# Tuning a minibinder against a RelE/ParE family toxin

A phenylalanine sits on one of this target's helices, its greasy ring right next door to a negatively charged aspartate. The target is a type II toxin-antitoxin system RelE/ParE family toxin from Planctomycetota, and the design is a 64-residue minibinder. Every structure and change in binding here comes from computation, with no lab measurement behind it.

Target sequence: MRRVPFQPWLGSRSGPRRSAARECRHRMLPIDYLPGARRDFDESFDWYAERSAEAAIGFANAVDAALAAAAKDPMRFPAIDATHRQCAVKKFPFCIVYRFTQDRVVVVALAHAKRRPGYWKARE

Starting binder: ENSKIYVIIRLLRVFIKKYKRKGGKINIEELIKELAKLFKKYYKDVIDEDELIEMFIKILKKIQ

Predicted complex (target, then binder):
């Protein structure tokens, strides 16, 4: 008699149980920038830095705060299409366009309010 | 999130570019003082002054 090999994926309809290691669990997802989003940040940061180093630091901090909020609760901010969400950068005329999985947040764009909507849609 | 080192490197690059456009030499001591002042004001709880100086030295070596 031959035994069927163990097939762990076959036996469960509910997702895998989270481990008890979810204590405190204010786990923030890792954040990755697409190359275009990195360019968006760099260009805007440099523009502020040319004019005011304090404004540039404030901009970077505001972007990081917005991303921290998205990484903590990725569904918190409005969806703008089937896979992308938008988070405003406080005190600066920018929105962060991002997508996410259960493993990470991916920054697709850092969009200035005057940029053409959807200029980033060709990005992955 | 952008690391503090990333921000420092970009600020340093922009400052050097500005001083070059003014047709002048870069006063490294003045630049370091300006950056240290900004970082003490905004990142004082995160970065030690000796670490900041070492970071500046590493950045300057890479620019040259």
């Amino acid at each position: 008699m031959r035994r069927v090999p163990f097939q762990p994926w076959l036996g469960s309809r509910s997702g895998p149980r989270r481990s008890a290691a979810r204590e405190c669990r204010h786990r923030m997802l890792p954040i990755d920038y697409l190359p275009g989003a990195r360019r968006d940040f760099d260009e805007s940061f440099d523009w502020y830095a040319e004019r005011s180093a304090e404004a540039a630091i404030g901009f970077a901090n505001a972007v990081d705060a917005a991303l921290a909020a998205a990484a903590k609760d990725p569904m918190r901010f409005p969806a703008i299409d089937a896979t992308h969400r938008q988070c405003a950068v406080k005190k600066f005329p920018f929105c962060i366009v991002y997508r996410f999985t259960q493993d990470r947040v991916v920054v697709v764009a850092l969009a200035h309010a005057k940029r053409r909507p959807g200029y980033w849609k060709a990005r992955e | 999130e952008n690391s503090k080192i990333y921000v420092i490197i970009r600020l340093l690059r922009v400052f050097i570019k500005k001083y070059k456009r003014k047709g002048g030499k870069i006063n490294i001591e003045e630049l370091i003082k300006e950056l240290a002042k900004l970082f003490k004001k905004y990142y004082k709880d995160v970065i030690d002054e000796d670490e900041l100086i070492e970071m500046f030295i590493k950045i300057l070596k890479k620019i040259q």

The binder's first helix lies across that pair, target Phe45 and Asp46, while its second helix meets target Glu54 and Ile57. All mutations are in the binder. Each mutant is built on the running best and compared with it.

## 1. What does p.Asn2Ser/p.Arg10His do?

Prediction: It scores far below the starting design, with no reliable pose. Binder Asn2 had hydrogen-bonded to target Tyr33, Arg38 and Asp64, while Arg10 lay on target Phe45 and formed salt bridges with Asp42 and Asp46. Both replacements are shorter and histidine is mostly uncharged, so either could be responsible.

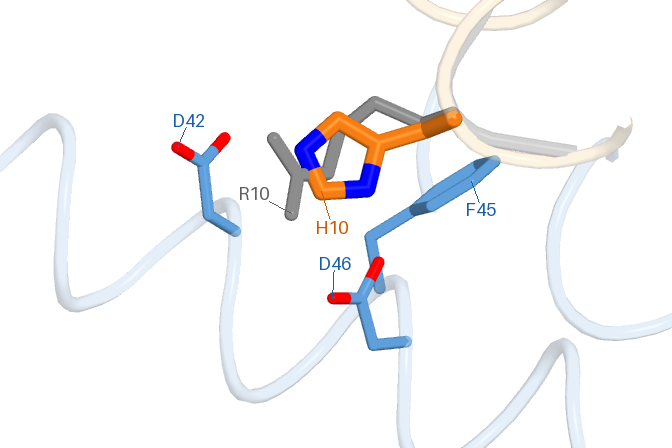
p.Arg10His laid onto the earlier pose near target Asp42, Phe45 and Asp46, with the old side chain gray, the new one orange and target residues blue. The close-ups each come from a single predicted structure, whose polar contacts are dashed; a bond that most other predictions lack is treated as absent in the text.

## 2. How does p.Asn2Ile/p.Lys18Met fare?

Prediction: It improves binding and becomes the running best. Ile2 trades asparagine's side-chain hydrogen bonds for packing against target Phe41, Ala60, Val63, Asp64 and Leu67, keeping a backbone hydrogen bond to Asp64. Met18 still touches target Glu50 but loses lysine's hydrogen bond to its backbone. Covering a mostly hydrophobic patch probably helps, though neither mutation is tested alone.

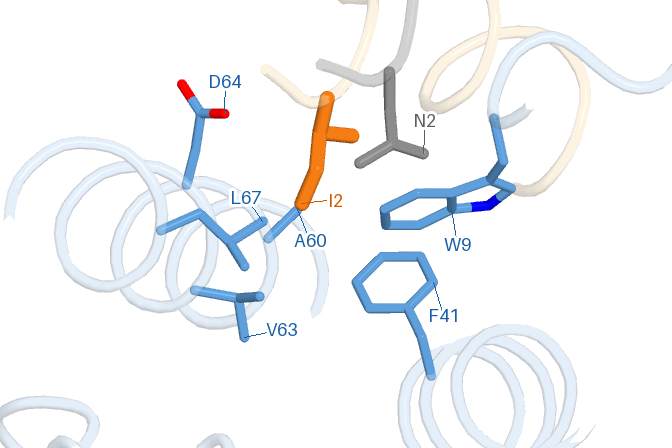
p.Asn2Ile among target Phe41, Ala60, Val63, Asp64 and Leu67.

## 3. What happens with p.Ile2Leu/p.Leu38Ala?

Prediction: The mutant falls far below the running best. Leu2 makes no lasting contact, and Ala38 no longer reaches target Ile57. Binder Tyr42 also loses its hydrogen bond to target Glu54. Leucine is isoleucine's isomer, so shape may matter at position 2, but the cavity left by alanine could matter too.

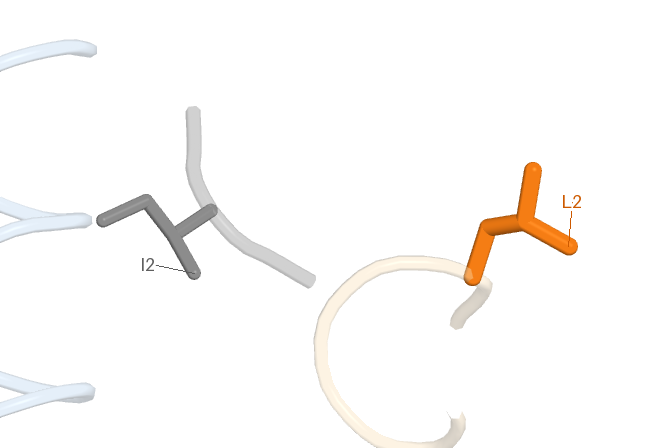
p.Ile2Leu, with no target residue near enough to draw.

## 4. What about p.Ile2Tyr/p.Val14His?

Prediction: Binding is impaired. The pose shifts, and Tyr2, perhaps too bulky for isoleucine's patch, only grazes target Tyr33. His14 gains a hydrogen bond to the backbone of target Ala49 but gives up valine's contact with Asp46.

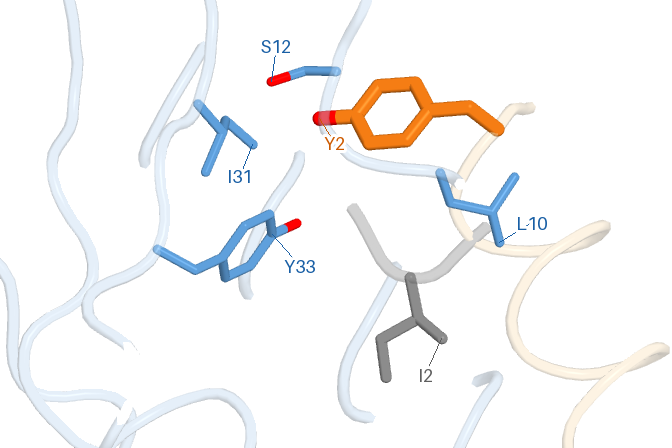
p.Ile2Tyr near target Ile31 and Tyr33.

## 5. How does p.Leu38Met/p.Tyr43Trp compare?

Prediction: It scores well below the running best, a large drop. Of leucine's target partners, Ala53, Glu54 and Ile57, Met38 keeps only Glu54. Trp43 still rests on target Ile57 and Asn61, but tyrosine's hydrogen bond to Asn61 is gone. Both replacements are hydrophobic, which suggests that fit matters as well as greasiness.

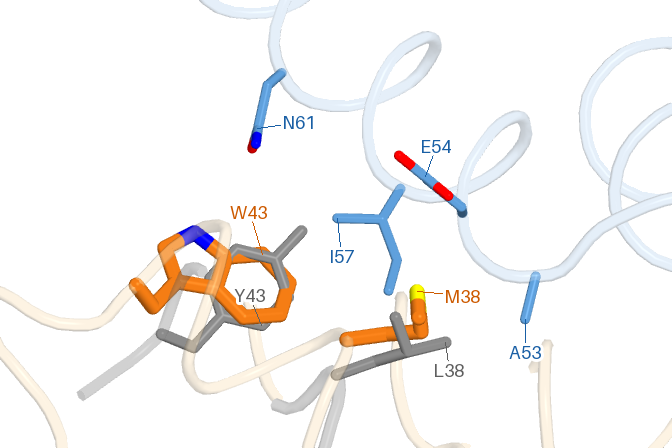
p.Leu38Met/p.Tyr43Trp beside target Ala53, Glu54, Ile57 and Asn61.

## 6. What follows from p.Glu1Asn/p.Arg10Tyr?

Prediction: Binding is greatly impaired, and the model cannot place the binder with confidence. Asn1 removes a negative charge close to target Asp64, which ought to be harmless. Tyr10 is the likelier cause, since it cannot form arginine's salt bridges with target Asp42 and Asp46.

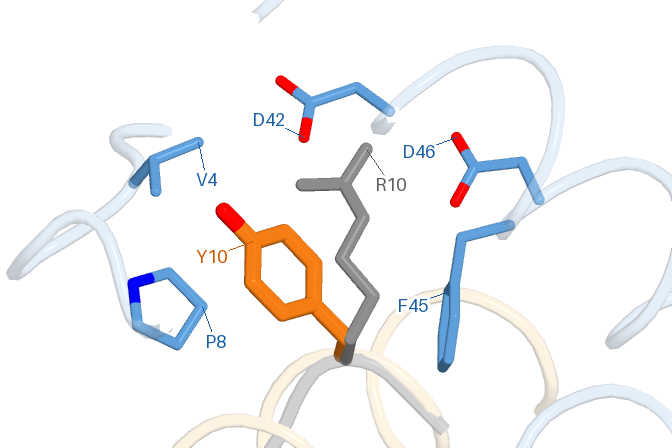
p.Arg10Tyr near target Asp42, Phe45 and Asp46.

## 7. Where does p.Arg10Leu/p.Tyr42Leu land?

Prediction: Far below the running best, again without a dependable pose. Leucine can supply neither the charge of binder Arg10 nor the hydroxyl with which binder Tyr42 bonded to target Glu54. Polar links on two helices go at once, so their effects cannot be separated.

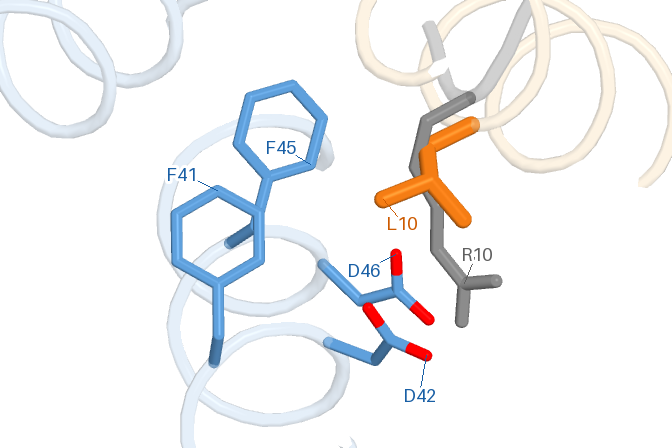
p.Arg10Leu near target Phe41, Asp42, Phe45 and Asp46.

## 8. What is the effect of p.Ile2Tyr/p.Lys41Arg?

Prediction: This pair impairs binding. Arg41 preserves lysine's salt bridge with target Glu54, whereas Tyr2 abandons the hydrophobic patch and just brushes target Arg38. Together with mutant 4, this points to tyrosine being a poor fit.

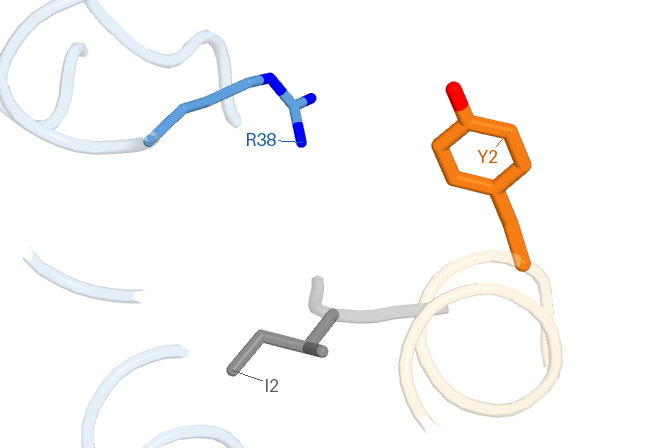
p.Ile2Tyr next to target Arg38.

## 9. How does p.Phe15Ala/p.Lys41Arg score?

Prediction: About level with the running best, which stays in place. Binder Phe15 only skimmed target Ala49 and Ala53, so alanine presumably has little to lose. Arg41 again pairs with target Glu54.

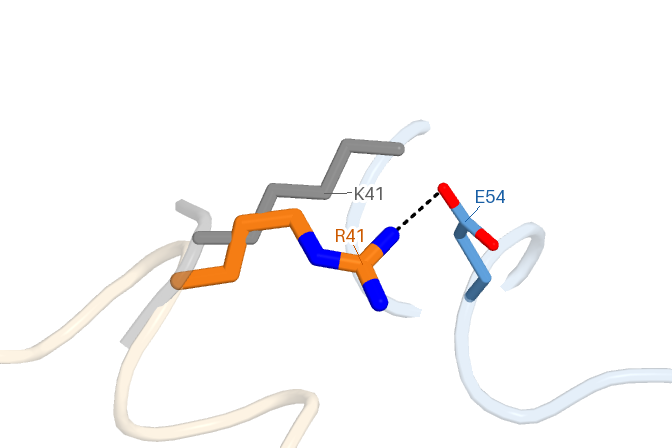
p.Lys41Arg beside target Glu54.

## 10. What does p.Tyr6Leu/p.Arg10Tyr bring?

Prediction: It scores below the running best. Binder Tyr6 had packed against target Phe41 and hydrogen-bonded to Asp42; in a shifted pose, Leu6 meets target Pro5 instead. Tyr10 lies on target Phe45 and Ala60 and bonds to Asp64, while binder Arg13 takes over the salt bridges to Asp42 and Asp46. That acidic pair seems to attract an arginine, but the rearrangement costs Ile2 much of its packing.

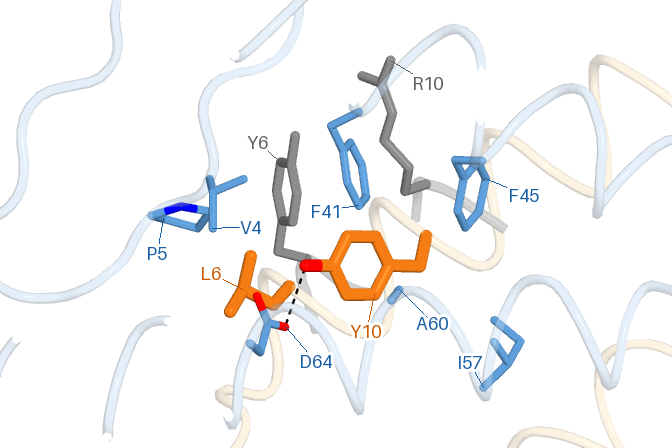
p.Tyr6Leu/p.Arg10Tyr with target Pro5, Phe41, Phe45, Ala60 and Asp64.

## 11. And p.Arg10Tyr/p.Tyr42Lys?

Prediction: Binding is severely impaired, and no trustworthy pose emerges. Lys42 could in principle pair with target Glu54, but it lacks the ring that covered target Ile57. Tyr10 once more removes the charge facing the target's two aspartates.

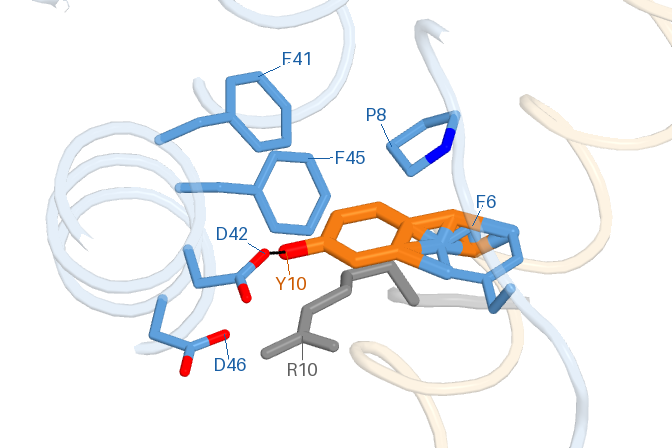
p.Arg10Tyr near target Phe41, Asp42, Phe45 and Asp46.

## 12. What comes of p.Val7Lys/p.Phe15Tyr?

Prediction: The mutant ranks below the running best. Lys7 keeps valine's contact with target Phe45, reaches Ala60 and adds a salt bridge to Asp64. However, binder Ile2 loses target Ala60 and Leu67, so the lysine may be crowding it. Tyr15 stays as peripheral as phenylalanine was.

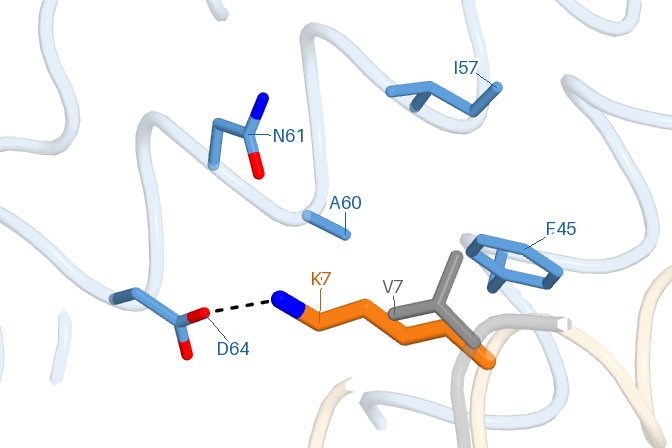
p.Val7Lys among target Phe45, Ala60 and Asp64.

## 13. How does p.Arg13Trp/p.Tyr42His perform?

Prediction: It impairs binding. Neither arginine nor tryptophan at position 13 holds on to the target in this comparison. His42 still touches target Ile57 but loses tyrosine's packing and hydrogen bond with Glu54, making the shorter side chain the likelier cause.

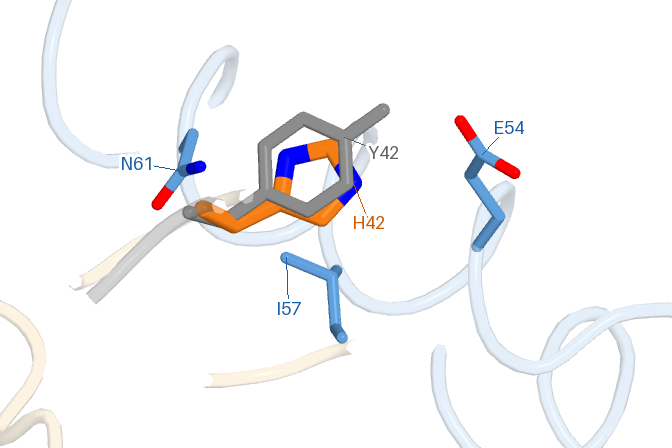
p.Tyr42His near target Glu54, Ile57 and Asn61.

## 14. What changes with p.Glu1Gln/p.Lys62Glu?

Prediction: It scores above the running best and replaces it. Binder Glu1 had put a negative charge near target Asp64. Neutral Gln1 packs against that aspartate and makes a backbone hydrogen bond with target Tyr33. Relief of repulsion is a plausible explanation, although Glu62, which like the old lysine has no stable target contact, could contribute indirectly.

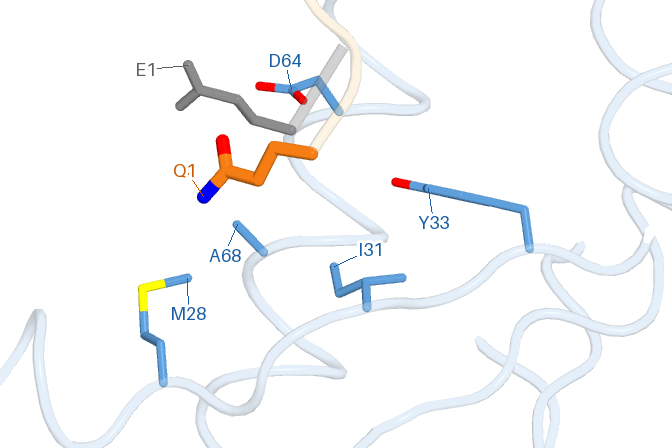
p.Glu1Gln near target Tyr33 and Asp64.

## 15. What does p.Glu29Pro/p.Lys41Arg yield?

Prediction: A score far below the running best. Arg41 keeps the salt bridge to target Glu54, and position 29 has no sustained target contact before or after. Binder Leu38 loses target Ala53, but the contacts hardly explain so large a drop. Proline, which lacks a backbone NH, may disturb the binder's second helix.

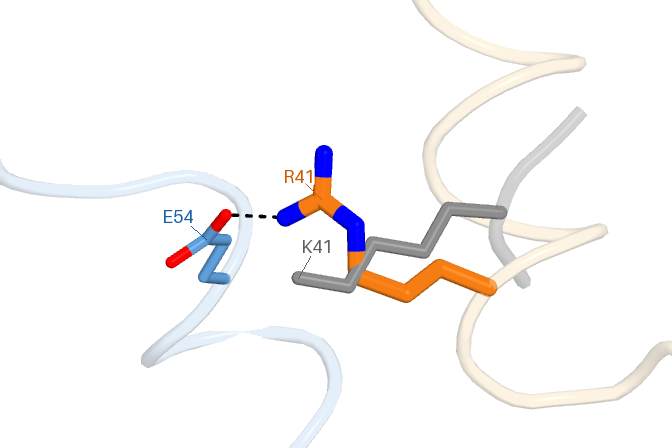
p.Lys41Arg facing target Glu54.

## 16. How does p.Lys41Arg/p.Ile47Pro turn out?

Prediction: Binding improves, and both mutations join the running best. Arg41 maintains the bridge to target Glu54, while binder Ile2 regains packing on target Ala60 and Asp64. Neither isoleucine nor proline at 47 engages the target, so the contacts leave the cause unclear. Arg41 has brought no gain in its other pairings, hinting that proline may steady this binder loop.

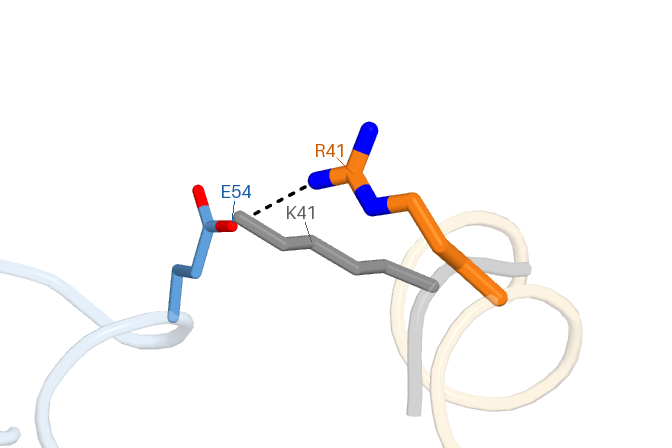
p.Lys41Arg alongside target Glu54.

## 17. What results from p.Tyr6Lys/p.Met18His?

Prediction: It scores below the running best. Lys6 still touches target Phe41 and swaps tyrosine's hydrogen bond to Asp42 for a salt bridge. His18, like methionine, makes only glancing contact with target Glu50. An aromatic ring may suit Phe41 better than a flexible chain does.

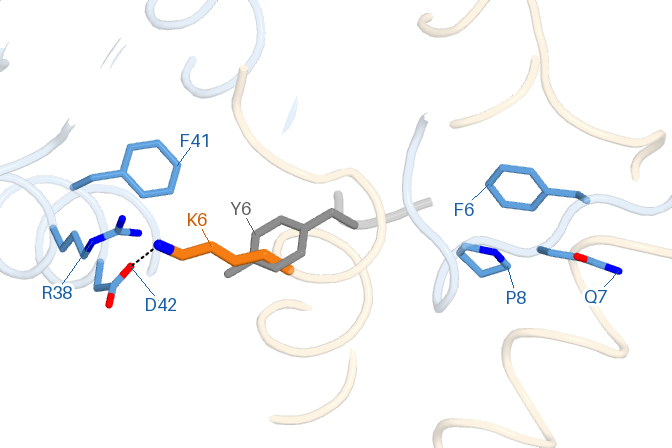
p.Tyr6Lys near target Phe41 and Asp42.

## What this target wants

The overall best is mutant 16, which is predicted to bind far better than the start and has a confidently modelled interface. It carries p.Glu1Gln/p.Asn2Ile/p.Lys18Met/p.Lys41Arg/p.Ile47Pro/p.Lys62Glu.

Final binder: QISKIYVIIRLLRVFIKMYKRKGGKINIEELIKELAKLFKRYYKDVPDEDELIEMFIKILKEIQ

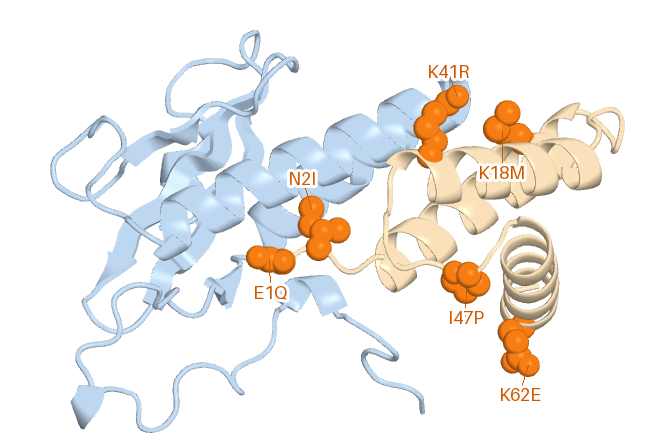
The final complex, with the target pale blue, the binder pale orange and side chains that differ from the start as orange spheres.

Since mutations came in pairs, single-position preferences are inferences. The predictions favor arginine at binder position 10, lying over target Phe45 and pairing with Asp42 and Asp46; every mutant that replaces it scores lower. They also favor isoleucine at 2 for the target's Phe41, Val63 and Leu67 patch, neutral glutamine at 1 beside target Asp64, tyrosine at 6 and small hydrophobic valines at 7 and 14.

Around target Glu54, Ile57 and Asn61, the preferred binder residues are leucine at 38, a positive charge at 41, and tyrosines at 42 and 43 that both pack and hydrogen-bond. Position 15 appears forgiving.

The predictions argue against leucine or tyrosine at 2, new salt bridges that come at the expense of packing, and proline at helical position 29, whereas proline at loop position 47 is part of the top-scoring design.